Tuning an antibody Fv against a tetratricopeptide repeat protein

The target is a tetratricopeptide repeat protein from Planktothricoides: METFFWRGLIHYQNKNYPQAIEDFTQIIKQDANKGEAYYFRGSAYKKVGKPKLGNQDIKKAAELFPVENI

The starting Fv, with its heavy chain (HC) and light chain (LC) each numbered sequentially, is: VH: QVQLVQSGAEVKETGESLNISCKVSGNNSNFQWVSWVRQMPGNGLEWMGRIFPSYSLTNYRPSFQGHVTISADKSTSTAYLQWRSLKASDTAMYYCARESMVVSGDDVVDIPAAIWGQGTMVTVSS VL: EIVMTQSPLTLPVTPGAPASISCRSSQSLLDSDGYNLFDWYLQKPGQSPQLLIYLASNRASGVPDRFSGSGSGTDFTLKISRVEAEDVGVYYCMQSLDGVDFGQGTRLEIK

Predicted structure:
């Protein structure tokens, strides 16, 4: 069930970051390895001035995605 | 490693439709933003918009909203830039560029245009 | 939209001489983590743009150490300690804090 994930993405697109964070948090509770949820929640945390929580989520997303060097 | 390979040059007439492509090869890259950048002849770079291929999330520069369509096919890791009806002012070089994540100290930071395609020249004549 | 203003727009340089390119943004590019979401690109003749400097001051892989970036907030500088023939091209600054905007470009030329 990805209903919360799609709703979270819509909120993110509309810059409704607190609501997006809530929806991504629900997805993470259901699937702690959904890297996209951490990526977007982390990005939303940074937008609402919570950079430490944002960085924690982005680091988790980076562990779950293939990483390449630049 | 990751490579962005764009479709070949196009010579078109005003009013024709067009779809150009950007295939991301190498590692699975459906989870990173792909941007389209326009460079009109003799001019600088203009960001047009981006797509997150796994969910087809798009953001457009307002001046391009409604004038082009950005889409993707995640099964082939390919992003697209589409026109329904070309204008002579659409004559330009078009690049795709992909985001990369970089470790910086204890942080991971996104670099939005880290890797670029080779460009697709589009020429539109009246 | 954040306006990115580069100067100079054309920069003729004697081989071996230093070069400096300025970029000013219409608003601060510091994100909530204190990173400047600001990058430099080089487009060599006939080529795609390539990343030179990311987050204001970090050289991308393979970029010679004669290139350095500095600045924060609204004022950023790219320096080349000794210009070589291979450095010819157009240099662009770019912000990614709110959308994406490029500077107008600075054409580096050997005179």
């Amino acid at each position: 069930m990805e209903t919360f994930f799609w709703r979270g993405l819509i909120h993110y697109q509309n810059k409704n970051y607190p609501q997006a964070i809530e929806d991504f948090t629900q997805i993470i509770k259901q699937d702690a390895n959904k890297g996209e949820a951490y990526y977007f929640r982390g990005s939303a945390y940074k937008k609402v001035g919570k950079p430490k929580l944002g960085n924690q989520d982005i680091k988790k997303a980076a562990e779950l995605f293939p990483v390449e060097n630049i | 490693q990751v490579q962005l390979v764009q479709s070949g040059a196009e010579v078109k007439e005003t009013g024709e439709s067009l779809n150009i492509s950007c295939k991301v090869s190498g590692n699975n890259s459906n989870f990173q933003w792909v941007s389209w950048v326009r460079q009109m002849p003799g001019n600088g770079l203009e960001w047009m918009g981006r797509i997150f291929p796994s969910y087809s999330l798009t953001n457009y520069r307002p001046s391009f909203q409604g004038h082009v369509t950005i889409s993707a096919d995640k099964s082939t890791s390919t992003a697209y830039l589409q026109w329904r009806s070309l204008k002579a002012s659409d004559t330009a070089m078009y690049y795709c560029a992909r985001e990369s994540m970089v470790v910086s100290g204890d942080d991971v930071v996104d670099i939005p245009a880290a890797i670029w395609g080779q460009g697709t020249m589009v020429t539109v004549s009246s | 939209e954040i306006v990115m203003t580069q100067s100079p727009l054309t920069l003729p340089v004697t081989p071996g001489a230093p070069a400096s390119i300025s970029c000013r943004s219409s608003q601060s590019l510091l994100d909530s983590d204190g990173y400047n979401l600001f990058d430099w690109y080089l487009q060599k003749p006939g080529q795609s743009p390539q990343l030179l400097i990311y987050l204001a001051s970090n050289r991308a892989s393979g970029v010679p150490d004669r290139f350095s970036g500095s600045g924060s907030g609204t004022d950023f500088t790219l320096k080349i300690s000794r210009v070589e023939a291979e450095d010819v091209g157009v240099y662009y600054c770019m912000q990614s804090l709110d959308g994406v905007d490029f500077g107008q470009g600075t054409r580096l030329e050997i005179k």

Every structure and effect on binding described here is a computer prediction, not a measurement.

What happens with aspartate in place of HC Phe52, tyrosine in place of HC Leu57, leucine in place of HC Thr58 and asparagine in place of HC Ser100? Between them, the first two originals cover target Leu9, Tyr39 and Phe40; the others hydrogen-bond to target Gln13 and Glu68, respectively.

Result: Predicted affinity is far lower, and the mutant cannot be placed reliably. Putting a charge against two aromatic rings may contribute.

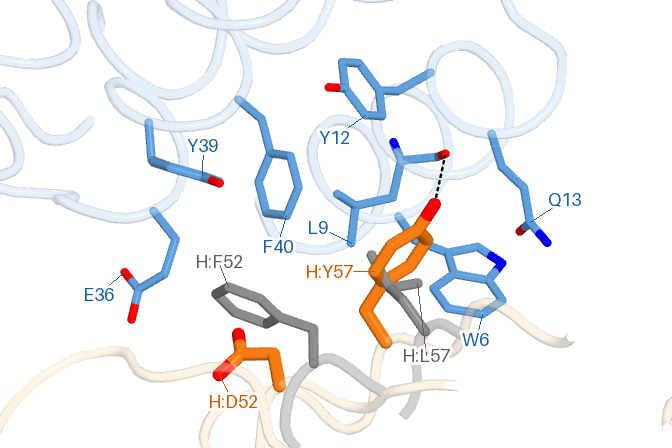
Tyrosine at HC 57 and aspartate at HC 52 near target Leu9, Tyr39 and Phe40, with old side chains gray, new ones orange and target residues blue. Each close-up shows one of several predicted models, with close polar atoms joined by dashes; the text goes by what most predictions agree on, which may be fewer bonds.

What about lysine in place of HC Thr58, whose backbone hydrogen-bonds to target Gln13?

Result: The swap is predicted to be neutral. The bond persists, presumably because it needs no particular side chain.

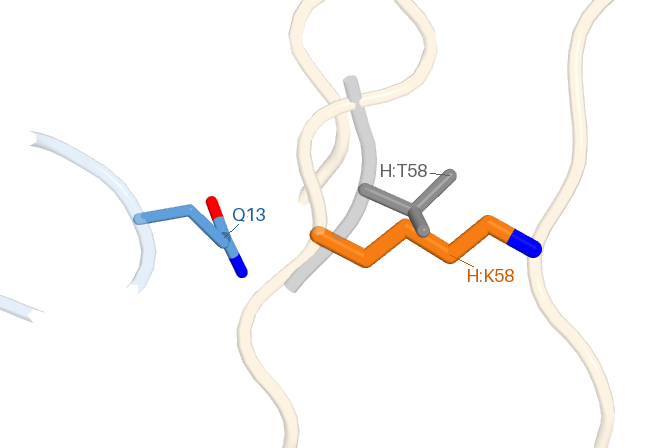
Lysine at HC 58 beside target Gln13.

How does a mutant fare with threonine in place of HC Ser100, a hydrogen-bond partner of target Glu68, and isoleucine in place of LC Tyr35, which has no lasting contact?

Result: Predicted affinity is about the same. The threonine trades the bond for packing against target Ile70, perhaps an even exchange, while the isoleucine finds no stable partner.

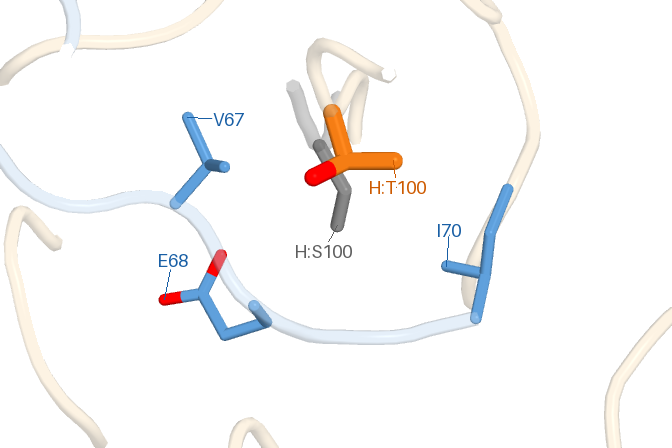
Threonine at HC 100 near target Glu68 and Ile70.

What does glutamine do in place of HC Trp33, a CDR-H1 residue that hydrogen-bonds to target Tyr39 and rests on target Phe40?

Result: It is predicted to be strongly deleterious, leaving no dependable model of the complex. Glutamine can also donate a hydrogen bond, so the broad indole ring is probably what is missed.

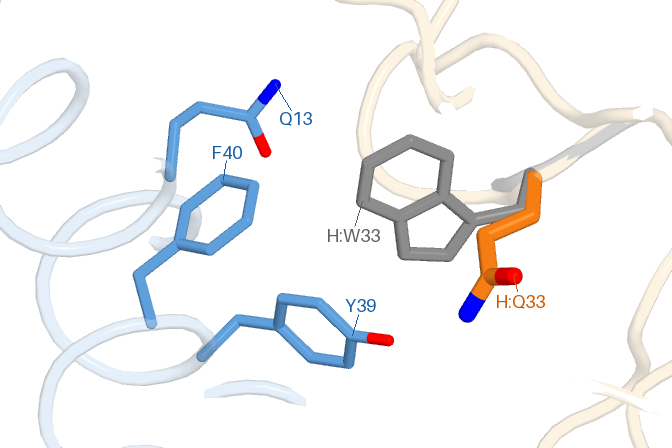
Glutamine at HC 33, overlaid on the working design's pose, near target Tyr39 and Phe40.

What follows from arginine in place of HC Asn27, tyrosine in place of HC Phe52, and phenylalanine in place of both HC Glu99 and LC Tyr54? On the target, the originals respectively graze Pro66 and Glu68, pack against Tyr39 and Phe40, hydrogen-bond to Tyr39, and touch Ile70.

Result: The set is predicted to be neutral. HC Tyr52 lies against target Glu36 and Phe40, and LC Phe54 keeps its contact. HC Phe99 gives up the bond to target Tyr39, suggesting that bond is dispensable.

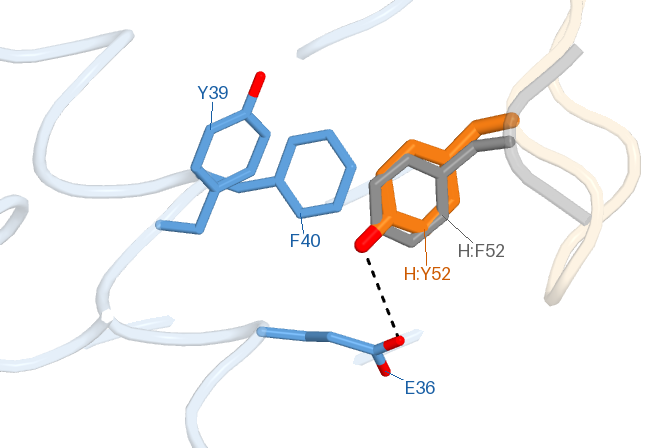
Tyrosine at HC 52 near target Glu36, Tyr39 and Phe40.

And aspartate in place of HC Asn27, tryptophan in place of HC Leu57, methionine in place of HC Ile111 and tyrosine in place of LC Asp33? The asparagine is peripheral, the leucine meets target Leu9 and Phe40, and the isoleucine meets target Ile70. LC Asp33 forms a salt bridge with target Lys46 and a hydrogen bond with target Asn55.

Result: Predicted affinity is much lower. Without a trustworthy structure, the cause stays open.

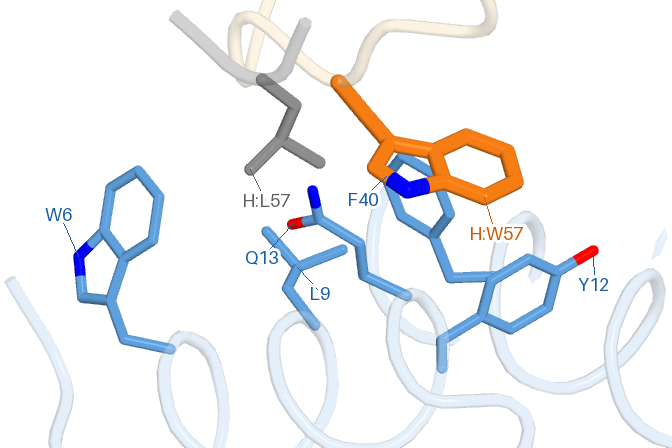
Tryptophan at HC 57 near target Leu9, Tyr12 and Phe40.

What comes of arginine in place of HC Gln32, which has no regular partner, and leucine in place of HC Tyr55, which lies on target Phe5, Trp6 and Leu9 and hydrogen-bonds to target Glu36?

Result: The pair is predicted to be strongly beneficial and replaces the starting Fv as the working design. HC Arg32 forms a salt bridge with target Glu68 and hydrogen-bonds to the backbone of target Phe65 and Pro66. HC Leu55 settles against target Phe5, Leu9, Glu36 and Phe40, while HC Ser54 takes over the hydrogen bond. The polar anchoring, the altered packing or both could explain the gain.

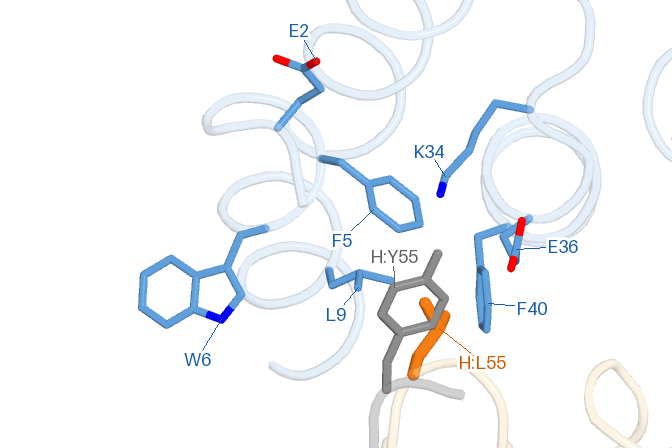
Leucine at HC 55 near target Phe5, Leu9, Glu36 and Phe40.

What about tyrosine back in place of HC Leu55, with threonine in place of HC Ser100, aspartate in place of HC Val103 and serine in place of LC Asp33? The leucine occupies the patch around target Leu9, the middle two skim the target's C-terminal tail, and LC Asp33 engages target Lys46, Pro51 and Asn55.

Result: Predicted affinity drops sharply. HC Tyr55 regains target Trp6 but leaves target Phe40, HC Phe52 and HC Ser54 lose target Glu36, and LC Ser33 keeps only target Asn55. Disturbed CDR-H2 packing is one possible cause.

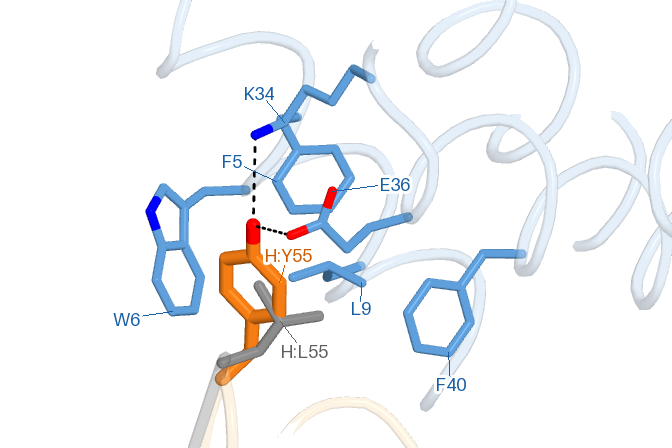
Tyrosine at HC 55 near target Trp6, Lys34 and Glu36.

What is the effect of tyrosine in place of HC Phe31, which leans on target Glu36 and Phe65?

Result: It is predicted to be neutral. The ring keeps both partners, and the hydroxyl seems to add nothing.

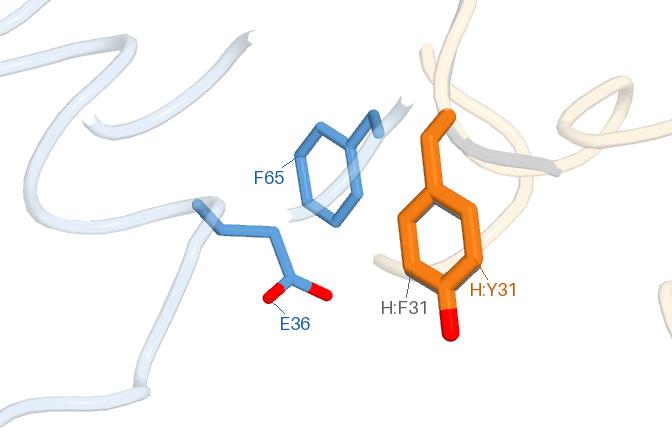
Tyrosine at HC 31 beside target Glu36 and Phe65.

How about threonine in place of HC Asn27, tryptophan in place of HC Phe52, leucine in place of HC Met101 and glutamate in place of LC Asp33? On the target, the asparagine grazes Glu68, the phenylalanine covers Glu36, Tyr39 and Phe40, the methionine touches Tyr39 and bonds through its backbone to Glu68, and the aspartate pairs with Lys46.

Result: Predicted affinity is lower. The salt bridge survives, but HC Leu101 lacks the backbone bonds and HC Trp33 loses its bond to target Tyr39. The bulkier HC Trp52 may be nudging its neighbors, though no swap is isolated.

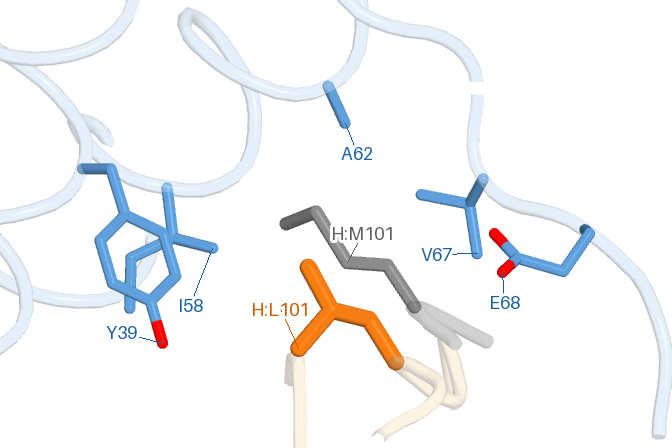
Leucine at HC 101 near target Tyr39, Val67 and Glu68.

What happens with isoleucine in place of HC Phe52 and phenylalanine in place of HC Leu55, two CDR-H2 residues that share target Glu36 and Phe40?

Result: The mutant is predicted to be strongly deleterious, and its placement is uncertain. The ring and the branched chain apparently cannot trade places.

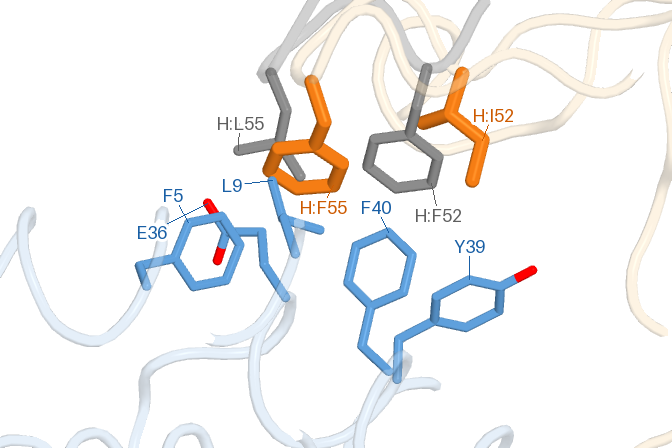
Isoleucine at HC 52 and phenylalanine at HC 55 near target Glu36, Tyr39 and Phe40.

What of leucine in place of both HC Asn28 and HC Val103, arginine in place of HC Leu57 and aspartate in place of LC Ser61? On the target, the asparagine contacts Phe65 and Pro66, the valine brushes Val67, the leucine meets Gln13 and Phe40, and the serine holds Ile70.

Result: Predicted affinity is far lower, with no reliable complex to inspect. New charges beside nonpolar target residues may be partly responsible.

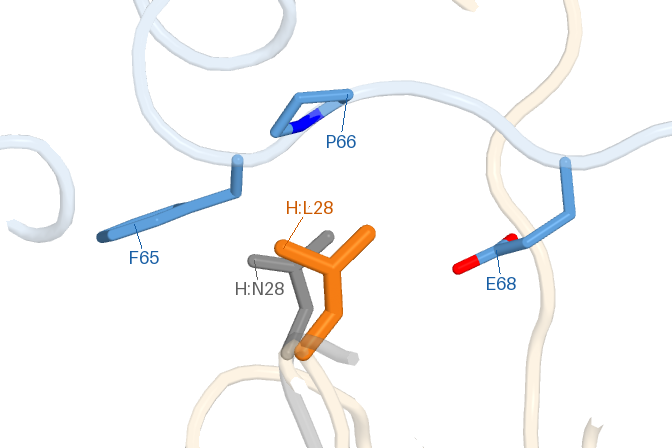
Leucine at HC 28, overlaid on the working design's pose, near target Phe65 and Pro66.

What does asparagine do in place of HC Asp107, which hydrogen-bonds to target Asn55?

Result: Predicted affinity is essentially unchanged. The amide keeps the bond, so the charge appears unnecessary.

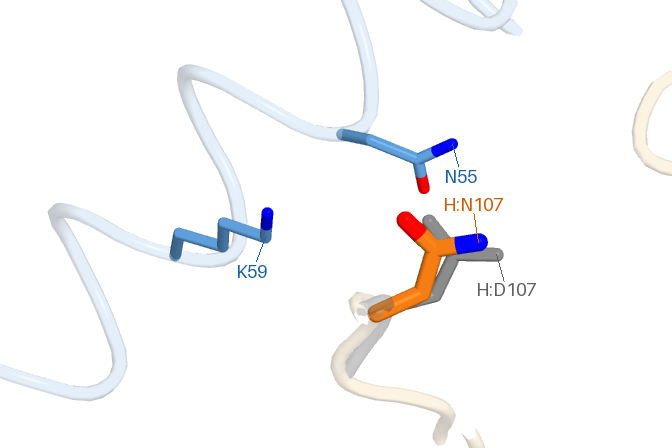
Asparagine at HC 107 near target Asn55 and Lys59.

And phenylalanine in place of HC Leu57, which sits against target Gln13 and Phe40?

Result: The swap is predicted to be beneficial and joins the working design. The ring retains both partners and adds target Leu9 and Tyr12. This wider packing probably outweighs the lost hydrogen bond between HC Asn59 and target Gln13.

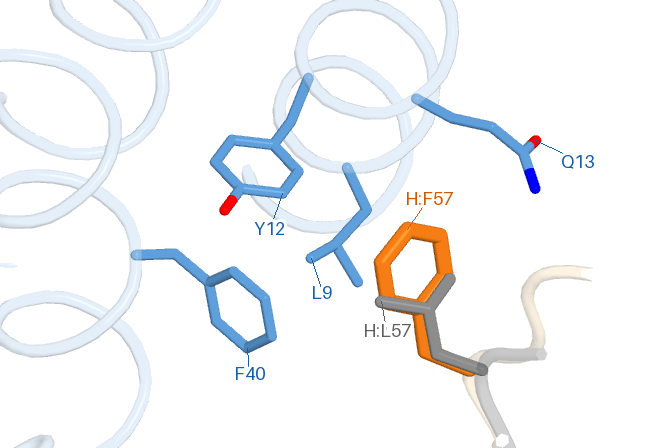
Phenylalanine at HC 57 near target Leu9, Tyr12, Gln13 and Phe40.

What follows from alanine in place of HC Ser100, threonine in place of HC Val102, leucine in place of HC Asp107 and asparagine in place of LC Asp33? The serine skims target Glu68 and Ile70, and the valine rests on the latter. Both aspartates hydrogen-bond to target Asn55, and the LC one also pairs with target Lys46.

Result: Predicted affinity is higher, and all four swaps are carried forward. HC Ala100 packs against target Glu68, while HC Thr102 bonds to that residue's backbone and still touches target Ile70. HC Leu107 lies on target Asn55, to which LC Asn33 stays bonded, though the salt bridge is gone. A closer fit to the tail may be the reason, but the credit cannot be divided.

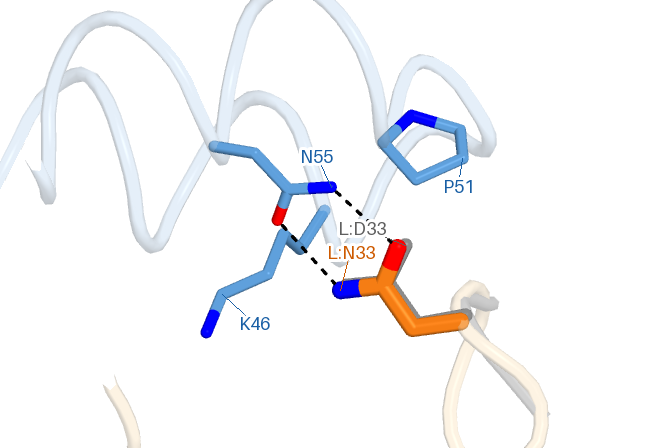
Asparagine at LC 33 near target Lys46, Pro51 and Asn55.

How does a mutant fare with serine in place of HC Arg32, leucine in place of both HC Trp33 and HC Asp110, and phenylalanine in place of HC Leu107? The arginine bonds to the target's tail, the tryptophan and aspartate contact target Tyr39, and HC Leu107 meets target Asn55.

Result: The set is predicted to be strongly deleterious and yields no credible binding geometry. Losing the tryptophan could suffice, given the earlier glutamine mutant.

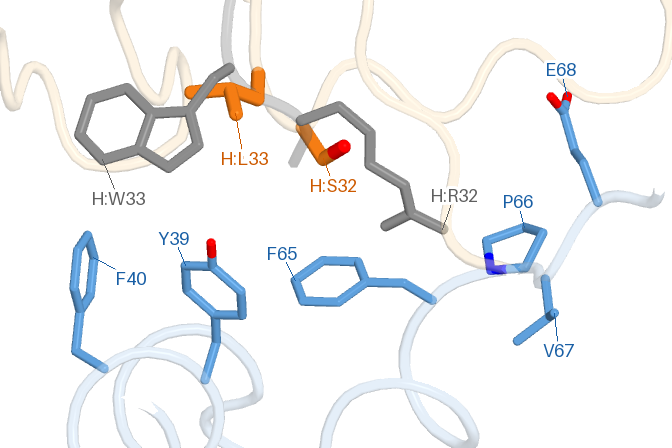
Serine at HC 32 and leucine at HC 33 near target Tyr39, Phe40, Phe65 and Glu68.

What about methionine in place of HC Val108, which nestles against target Ile58, Ala62 and Val67?

Result: The swap is predicted to be neutral and is not kept. Methionine exchanges target Ile58 for target Lys59 and retains the others, suggesting some room for a longer chain.

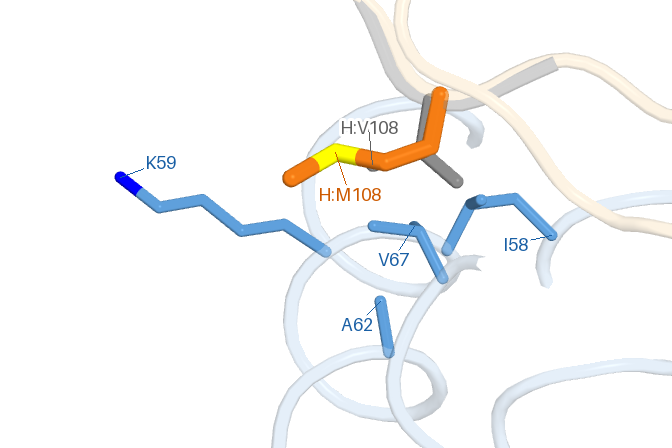
Methionine at HC 108 near target Ile58, Lys59, Ala62 and Val67.

The best design carries Arg32, Leu55, Phe57, Ala100, Thr102 and Leu107 on the HC and Asn33 on the LC, and its predicted affinity is far higher than at the start: VH: QVQLVQSGAEVKETGESLNISCKVSGNNSNFRWVSWVRQMPGNGLEWMGRIFPSLSFTNYRPSFQGHVTISADKSTSTAYLQWRSLKASDTAMYYCAREAMTVSGDLVVDIPAAIWGQGTMVTVSS VL: EIVMTQSPLTLPVTPGAPASISCRSSQSLLDSNGYNLFDWYLQKPGQSPQLLIYLASNRASGVPDRFSGSGSGTDFTLKISRVEAEDVGVYYCMQSLDGVDFGQGTRLEIK

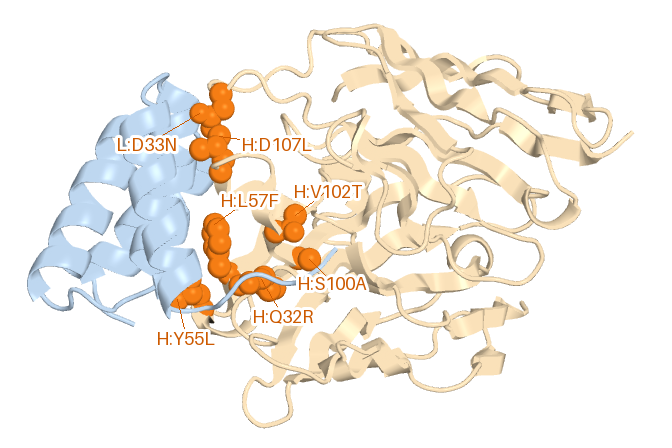
The final complex, with the target pale blue, the binder pale orange and side chains that differ from the start as orange spheres.

On the helical face around target Leu9, Tyr39 and Phe40, the predictions favor shape-matched hydrophobic side chains: tryptophan at HC 33, phenylalanine at HC 52 and HC 57, and leucine at HC 55. Single swaps support HC Trp33 and HC Phe57 most directly. Along the target's tail, from Phe65 to Ile70, they favor arginine at HC 32, a small residue at HC 100, and hydrogen bonds to the target backbone from HC Met101 and HC Thr102. Near target Asn55, uncharged residues at HC 107 and LC 33 appear sufficient.

The predictions argue against replacing HC Trp33. Less certainly, since these swaps come only in combinations, they disfavor a nonaromatic residue at HC 52, an aromatic one at HC 55, and a charge or tryptophan at HC 52 or HC 57.